A tryptophan on a flexible-looking loop marks this site on the target, a cupin domain-containing protein from Actinomycetota. Around it lie histidines, arginines and a patch of nonpolar strand residues. The binder is a 63-residue minibinder. Every structure and binding outcome here is computed, and none is measured.

Target sequence: MERWHLPSIEANGKREPRVLFSRPGCRAVLIDLNAGDELGAHRLHEHAVVEVVSGRLGLGVDGHDVECDAGTLLTFTPGETRSVRALEASRLLLLLAPWPGEGHFRDGEDADPKRMPANAAAPPLAP

Starting binder: GIETYKGYLLIFIDSYEKGDVYALGIPDDSDKVYEAIVPKEFYDKNKDKFAEDFYKYIKENLQ

This is the structural model for those sequences.
Amino acid sequence: MERWHLPSIEANGKREPRVLFSRPGCRAVLIDLNAGDELGAHRLHEHAVVEVVSGRLGLGVDGHDVECDAGTLLTFTPGETRSVRALEASRLLLLLAPWPGEGHFRDGEDADPKRMPANAAAPPLAP
Amino acid sequence: GIETYKGYLLIFIDSYEKGDVYALGIPDDSDKVYEAIVPKEFYDKNKDKFAEDFYKYIKENLQ
């Protein structure tokens, strides 16, 4: 059993995303955004699940913004294009599944899910 | 945006305040993060192929 406490993971000040784990079937990445940062159109081969760990995001919904704060869970299917903007400094958990998704490698390459090593830039808490 | 391309997770963060895009690339098989800062105008003009160009840049210059 592995566990992380996402709000308490130290900010590194560089906006550098941090891989929590990467395993066949699922990858988890922590993303810190400054106020005003935007994640535009997405081109993923995986389903993406995003949890707002802290802060507040704006999502454009035909004619108005929907605001999402800490504890909000968002899902995006492959090819989802809706943008996400940080209304204040925010921390997001990004989960990608399956990892890797079909088509993630270019045409003619063999995808081998077992070649995805487990690496952690932010190690789990001790039991 | 967030893109997956040829074994990389690519993250492009637009910065309203600076007019730049932070391009971030994470290989499938490591937790290394490659980064570049590009003018937003350049990113917008090349949006359809930017993932390919950044991927090539990483492979040729940062590995």

Each variant is built on the reference, the best design so far, and compared with it. Substitutions always refer to the binder.

Where L9->Y, Y16->V and Y22->R are made, predicted affinity slips. In the reference, strand residues L9 and Y22 rest against target L96 and R15, and loop residue Y16 against target G36. The variant cannot be placed reliably, so its contacts are unknown. Arginine beside target R15 could bring repulsion, but no substitution can be singled out. The starting design remains the reference.

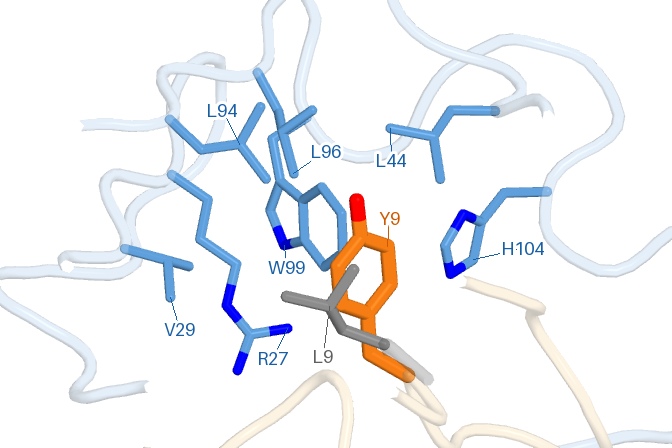
L9->Y among target R27, L96 and W99, with the old side chain gray, the new one orange and target residues blue. Here and below, any dashes link polar atoms that lie close in one sampled model; the text follows the consensus of the predictions, so the two can differ.

With T4->D and L24->F, modelled binding is stronger than the reference's. On the first strand, D4 keeps the threonine's hydrogen bonds to target H45 and adds one to H104, though it loses W99 and puts a like charge near E46. On the third strand, L24 reaches only target P17, while F24 spreads across R15, E16 and P17. A carboxylate plausibly suits the histidines, and a flat ring the proline loop. Both are carried forward.

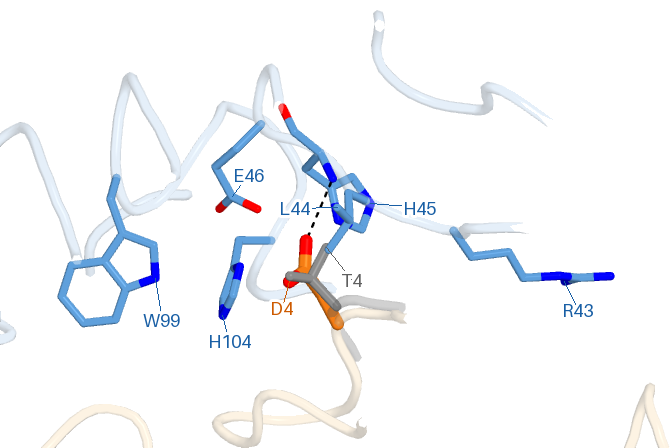
T4->D with target R43, H45, E46 and H104.

Introduced together, D14->E and Y16->K are a predicted improvement for binding. Position 14, on the second strand, keeps its backbone pairing with target E38, and the like charges stay close. K16 trades the tyrosine's hydrogen bond and packing with target E38 for contact with G36. Lysine may offset the local negative charge, although no salt bridge appears in this model. The pair joins the reference.

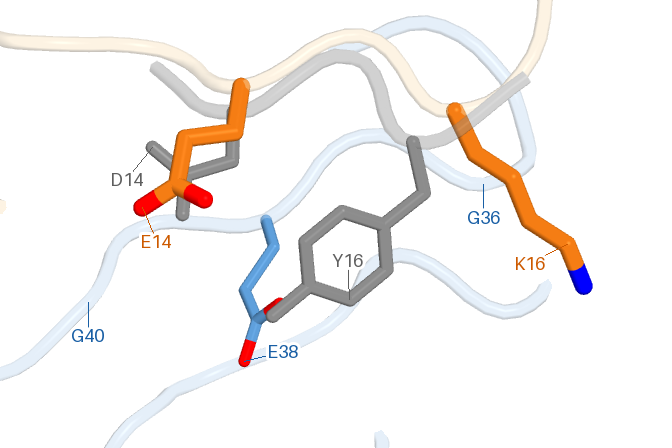
D14->E and Y16->K near target G36, E38 and G40.

I2->L with F24->L leaves a weaker binder in the prediction. L2, on the first strand, still meets target H42, L44 and L94 but loses L39. L24 falls back to target P17 alone, and binder I13, S15 and Y22 lose contacts with target R15. This fits a benefit from the ring at 24, though the change at 2 may contribute. Neither is kept.

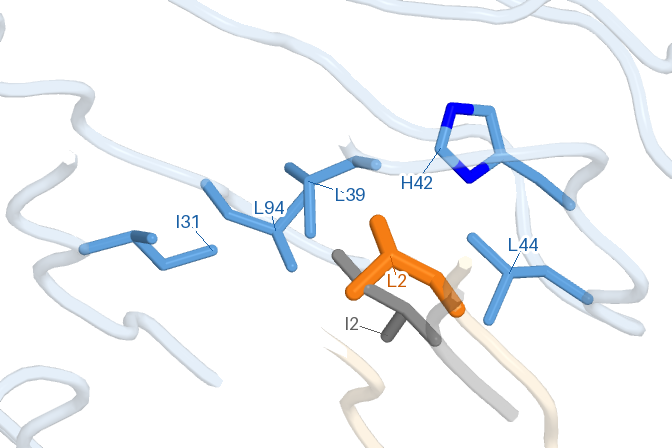
I2->L among target L39, H42, L44 and L94.

Under G1->Y and I11->G, computed affinity moves sharply downward. The terminal residue only grazes the target in either form. I11, in the second strand, lies against target P17, and glycine leaves no lasting contact there. Losing that nonpolar side chain, and with it a good strand former, is the likelier cause. The reference stands.

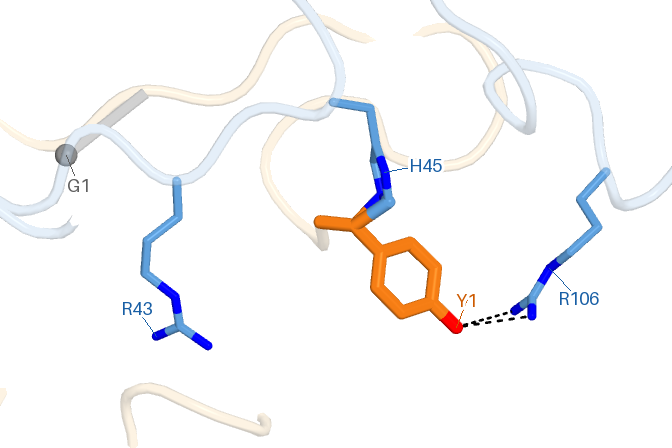
G1->Y near target R43, H45 and R106, with the old binder laid onto the new pose.

Binding to the target under E14->P and D28->E is predicted to be severely impaired. Proline has no amide hydrogen, and the backbone pairing of position 14 with target E38 disappears. In the loop after the third strand, D28 makes a salt bridge to target R27 and a hydrogen bond to H104. The longer E28 loses both, and the binder shifts. Either loss could be costly, and both substitutions are dropped.

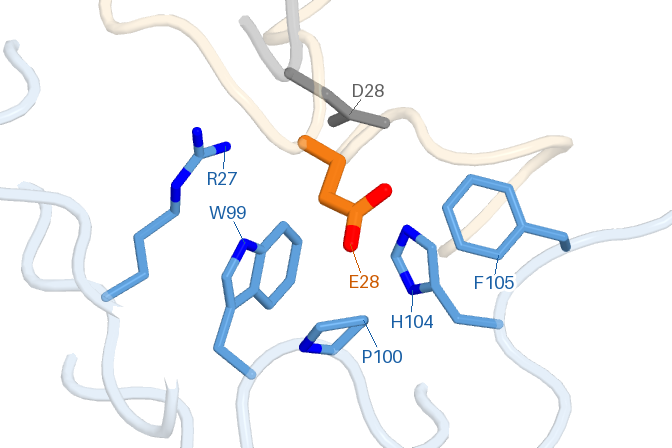
D28->E with target R27, W99, H104 and F105.

Where I11->Q and F24->R are made, expected affinity falls steeply. Both original side chains cover target P17, and F24 also meets R15. The variant has no dependable pose. Presumably polar replacements suit the proline poorly, and arginine may be repelled by target R15. The reference is unchanged.

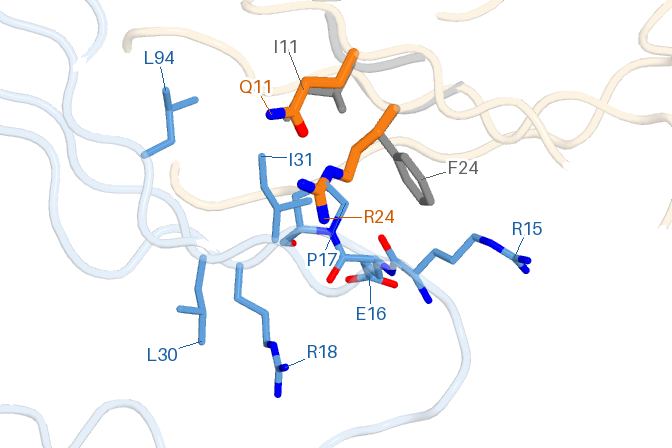
F24->R and I11->Q near target R15, P17 and I31, with the variant laid onto the earlier design's pose.

Set against the reference, L9->Q with K49->Y is stronger in the model. Position 9 exchanges nonpolar contact with target L96 for a hydrogen bond to R27 and packing against W99, a sensible use of an amide beside arginine. Helix position 49 has no persistent contact before or after. The binder resettles: I2 loses target L39, L94 and its backbone pairing with R43, while D4 gains F105. This variant becomes the reference.

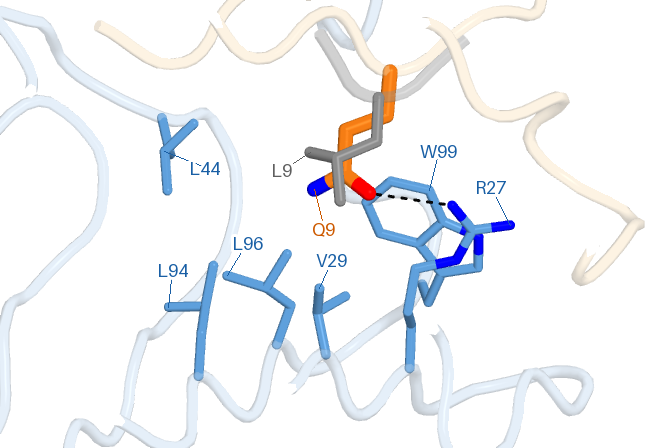
L9->Q among target R27, L96 and W99.

Introduced into this binder, Q9->L with F50->M is a predicted setback. L9 returns to target L96, giving up R27 and W99, and binder D4 loses target F105 as the pose moves. In the helix, M50 lacks the contact that F50 makes with target R115. The reversal supports glutamine at 9 without isolating it. Q9 and F50 stay.

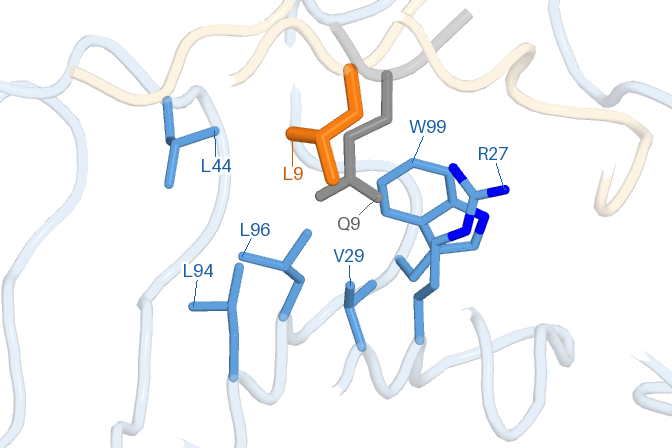
Q9->L with target R27, L96 and W99.

F12->Y, D48->E and D53->Y leave the binder weaker by prediction. Strand position 12 only skims target E38 and L39 either way. In the helix, previously detached positions 48 and 53 now brush target K114 and lean on M116, respectively. The pose changes, and binder D4 loses target F105 and approaches the like charge of E46. That rearrangement may outweigh the added packing. The set is discarded.

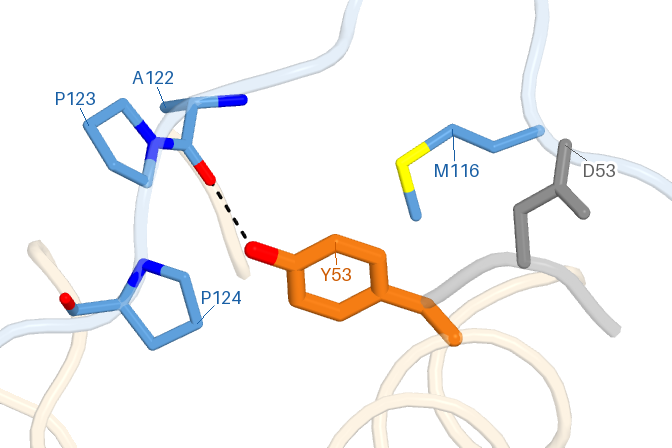
D53->Y near target M116, P123 and P124.

Under E35->P and D48->E, computed affinity stays about where it is. Neither position 35, in the fourth strand, nor helix position 48 holds a regular target contact before or after, which is consistent with the neutral result. The reference is retained.

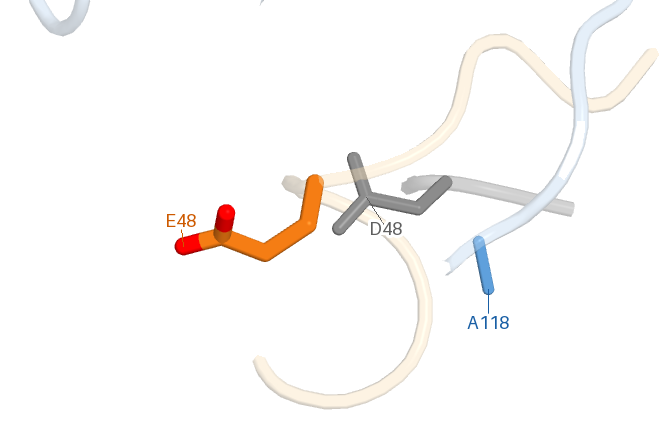
D48->E near target A118.

Modelled binding under I13->V and D28->G is heavily impaired. The shorter V13, on the second strand, keeps target L33 and D37 but loses R15. G28 retains backbone hydrogen bonds to target R27 and W99, but loses the one to S22, the packing against W99 and all contact with H104. The binder shifts. With the earlier glutamate result, this suggests that aspartate's short reach suits position 28, although each test includes another substitution. Neither change is adopted.

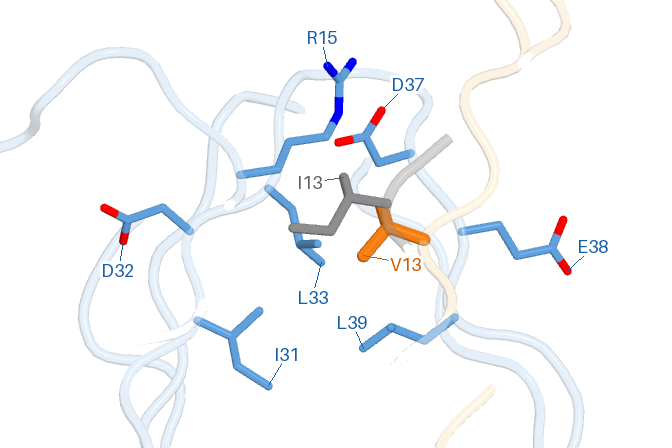
I13->V among target R15, L33 and D37.

Where F12->Y, D20->K and D48->E are made, predicted affinity climbs. Y12 remains marginal to target E38 and L39, while K20, in the third strand, and E48 stay clear of the target like their predecessors. The pose adjusts and binder K16 gains a salt bridge to target E38. Any benefit seems indirect, since the substituted residues' own contacts do not explain it. All three enter the reference.

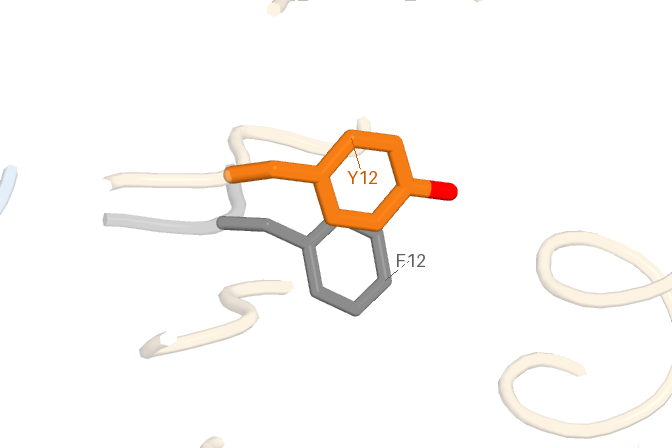
F12->Y, with no target residue close enough to be drawn.

Compared with the reference, D31->E with F50->A is computed to bind more weakly. Loop position 31 touches target V19 with either acid. F50 now lies against L125 in the target's tail, and alanine loses that contact, making the missing ring the more apparent explanation. The reference holds.

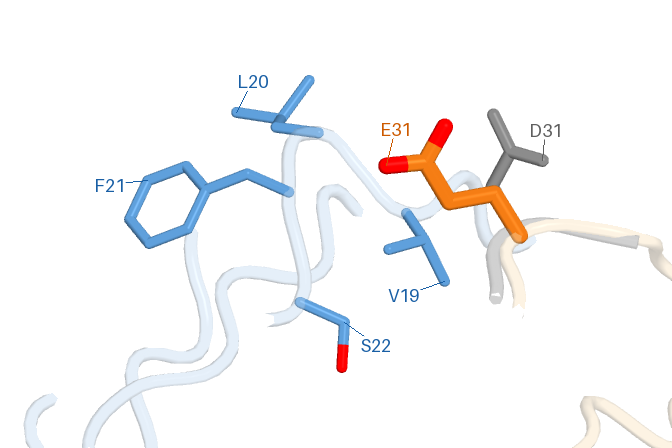
D31->E near target V19, F21 and S22.

Introduced together, Y12->P, E52->F and F54->H are a large predicted setback. In the reference, Y12 is peripheral, helix residue E52 makes no lasting contact, and F54 meets target L125. No trustworthy pose emerges for the variant. Proline may disrupt the second strand, and histidine is a more polar partner for leucine, but the effects cannot be separated. None is kept.

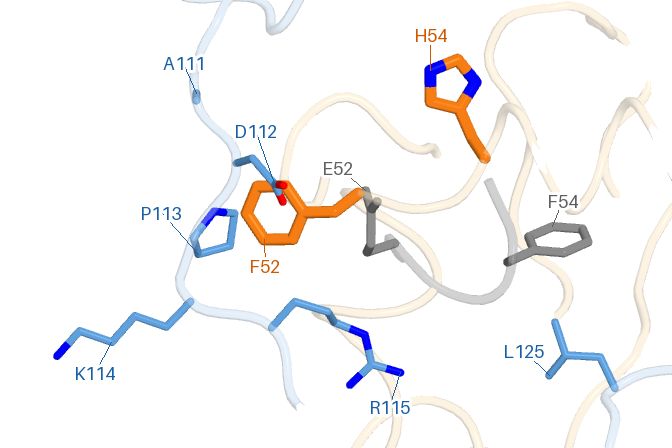
F54->H and E52->F near target K114, R115 and L125, with the variant laid onto the earlier design's pose.

K18->D with E35->P leaves a stronger binder in the model. Loop residue K18 just reaches target R15, whereas D18 has no sustained contact, and position 35 stays off the target. Elsewhere, binder S15 gains a hydrogen bond to target R15, I37 pairs its backbone with A126, and F42 meets P124. Removing a positive charge near the arginine may help, especially as E35->P was part of a neutral pair on an earlier reference. Both are carried forward.

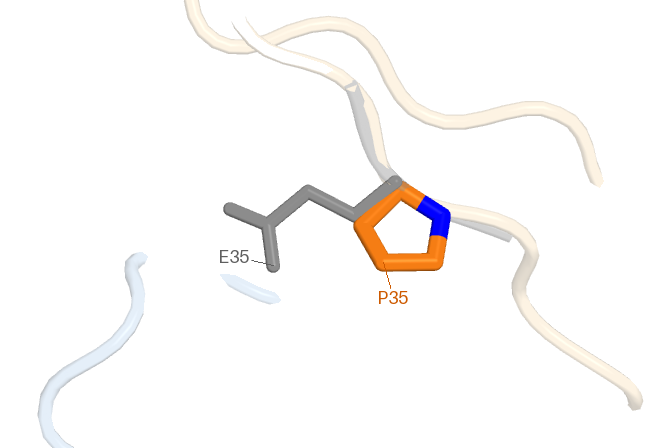
E35->P, with no target residue near enough to be shown.

Under I26->W and P39->S, expected affinity moves far downward. On the third strand, W26 adds target P17 to the isoleucine's contact with V19. However, the binder shifts: Q9 loses target W99, and P27 and D28 lose backbone hydrogen bonds to target R27 and S22, respectively. The bulky ring may displace these neighbours. On the fourth strand, S39 also gives up the proline's contact with target P124. The reference is kept.

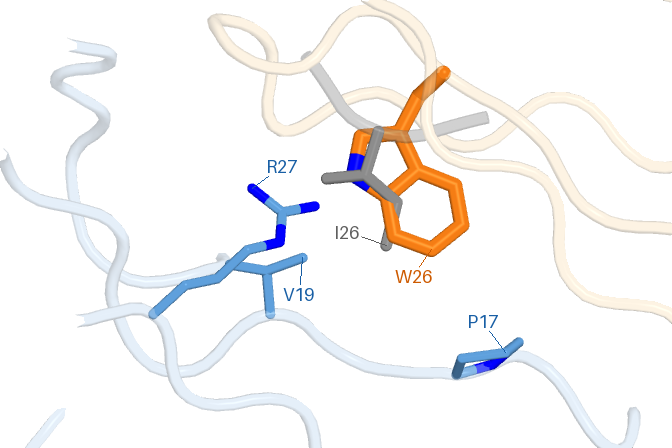
I26->W with target P17, V19 and R27.

The best design overall is the one formed by adding K18->D and E35->P. It also carries T4->D, L9->Q, F12->Y, D14->E, Y16->K, D20->K, L24->F, D48->E and K49->Y. It is predicted to bind far better than the start, with a confidently modelled interface.

Final binder: GIEDYKGYQLIYIESKEDGKVYAFGIPDDSDKVYPAIVPKEFYDKNKEYFAEDFYKYIKENLQ

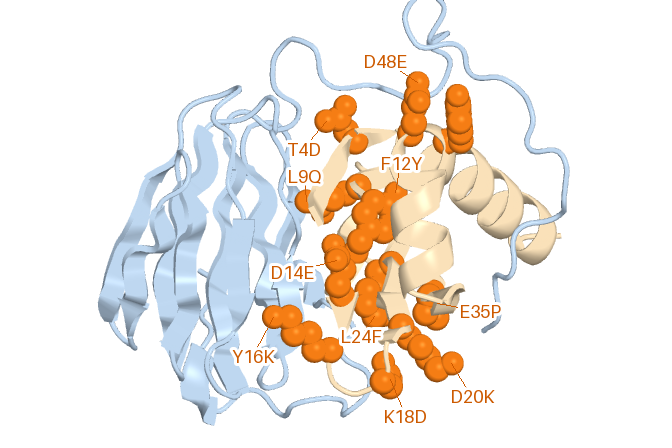
The whole final complex, with the target pale blue, the binder pale orange and side chains that differ from the start as orange spheres.

The predictions favor compact polar side chains around the target's tryptophan and histidines: binder D4 by target H45 and F105, Q9 by target R27 and W99, and D28 by target W99 and H104. They favor nonpolar cover nearby, with binder I11 and aromatic F24 over target P17, I13 by target L33, and a modestly sized I26 on target V19. Target E38 is served by backbone pairing from binder position 14 and a positive charge at 16, and target R15 by binder S15, E17 and Y22. The target's tail, from P123 to P127, takes backbone pairing from binder I37 and nonpolar contact from P39, F42 and F50.

On the binder, the predictions argue against proline at 12 or 14, glycine or glutamine at 11, leucine or arginine at 24, tryptophan at 26, a longer or absent side chain at 28, and loss of the ring at 50. Because every variant combines substitutions, these preferences remain inferences about individual positions.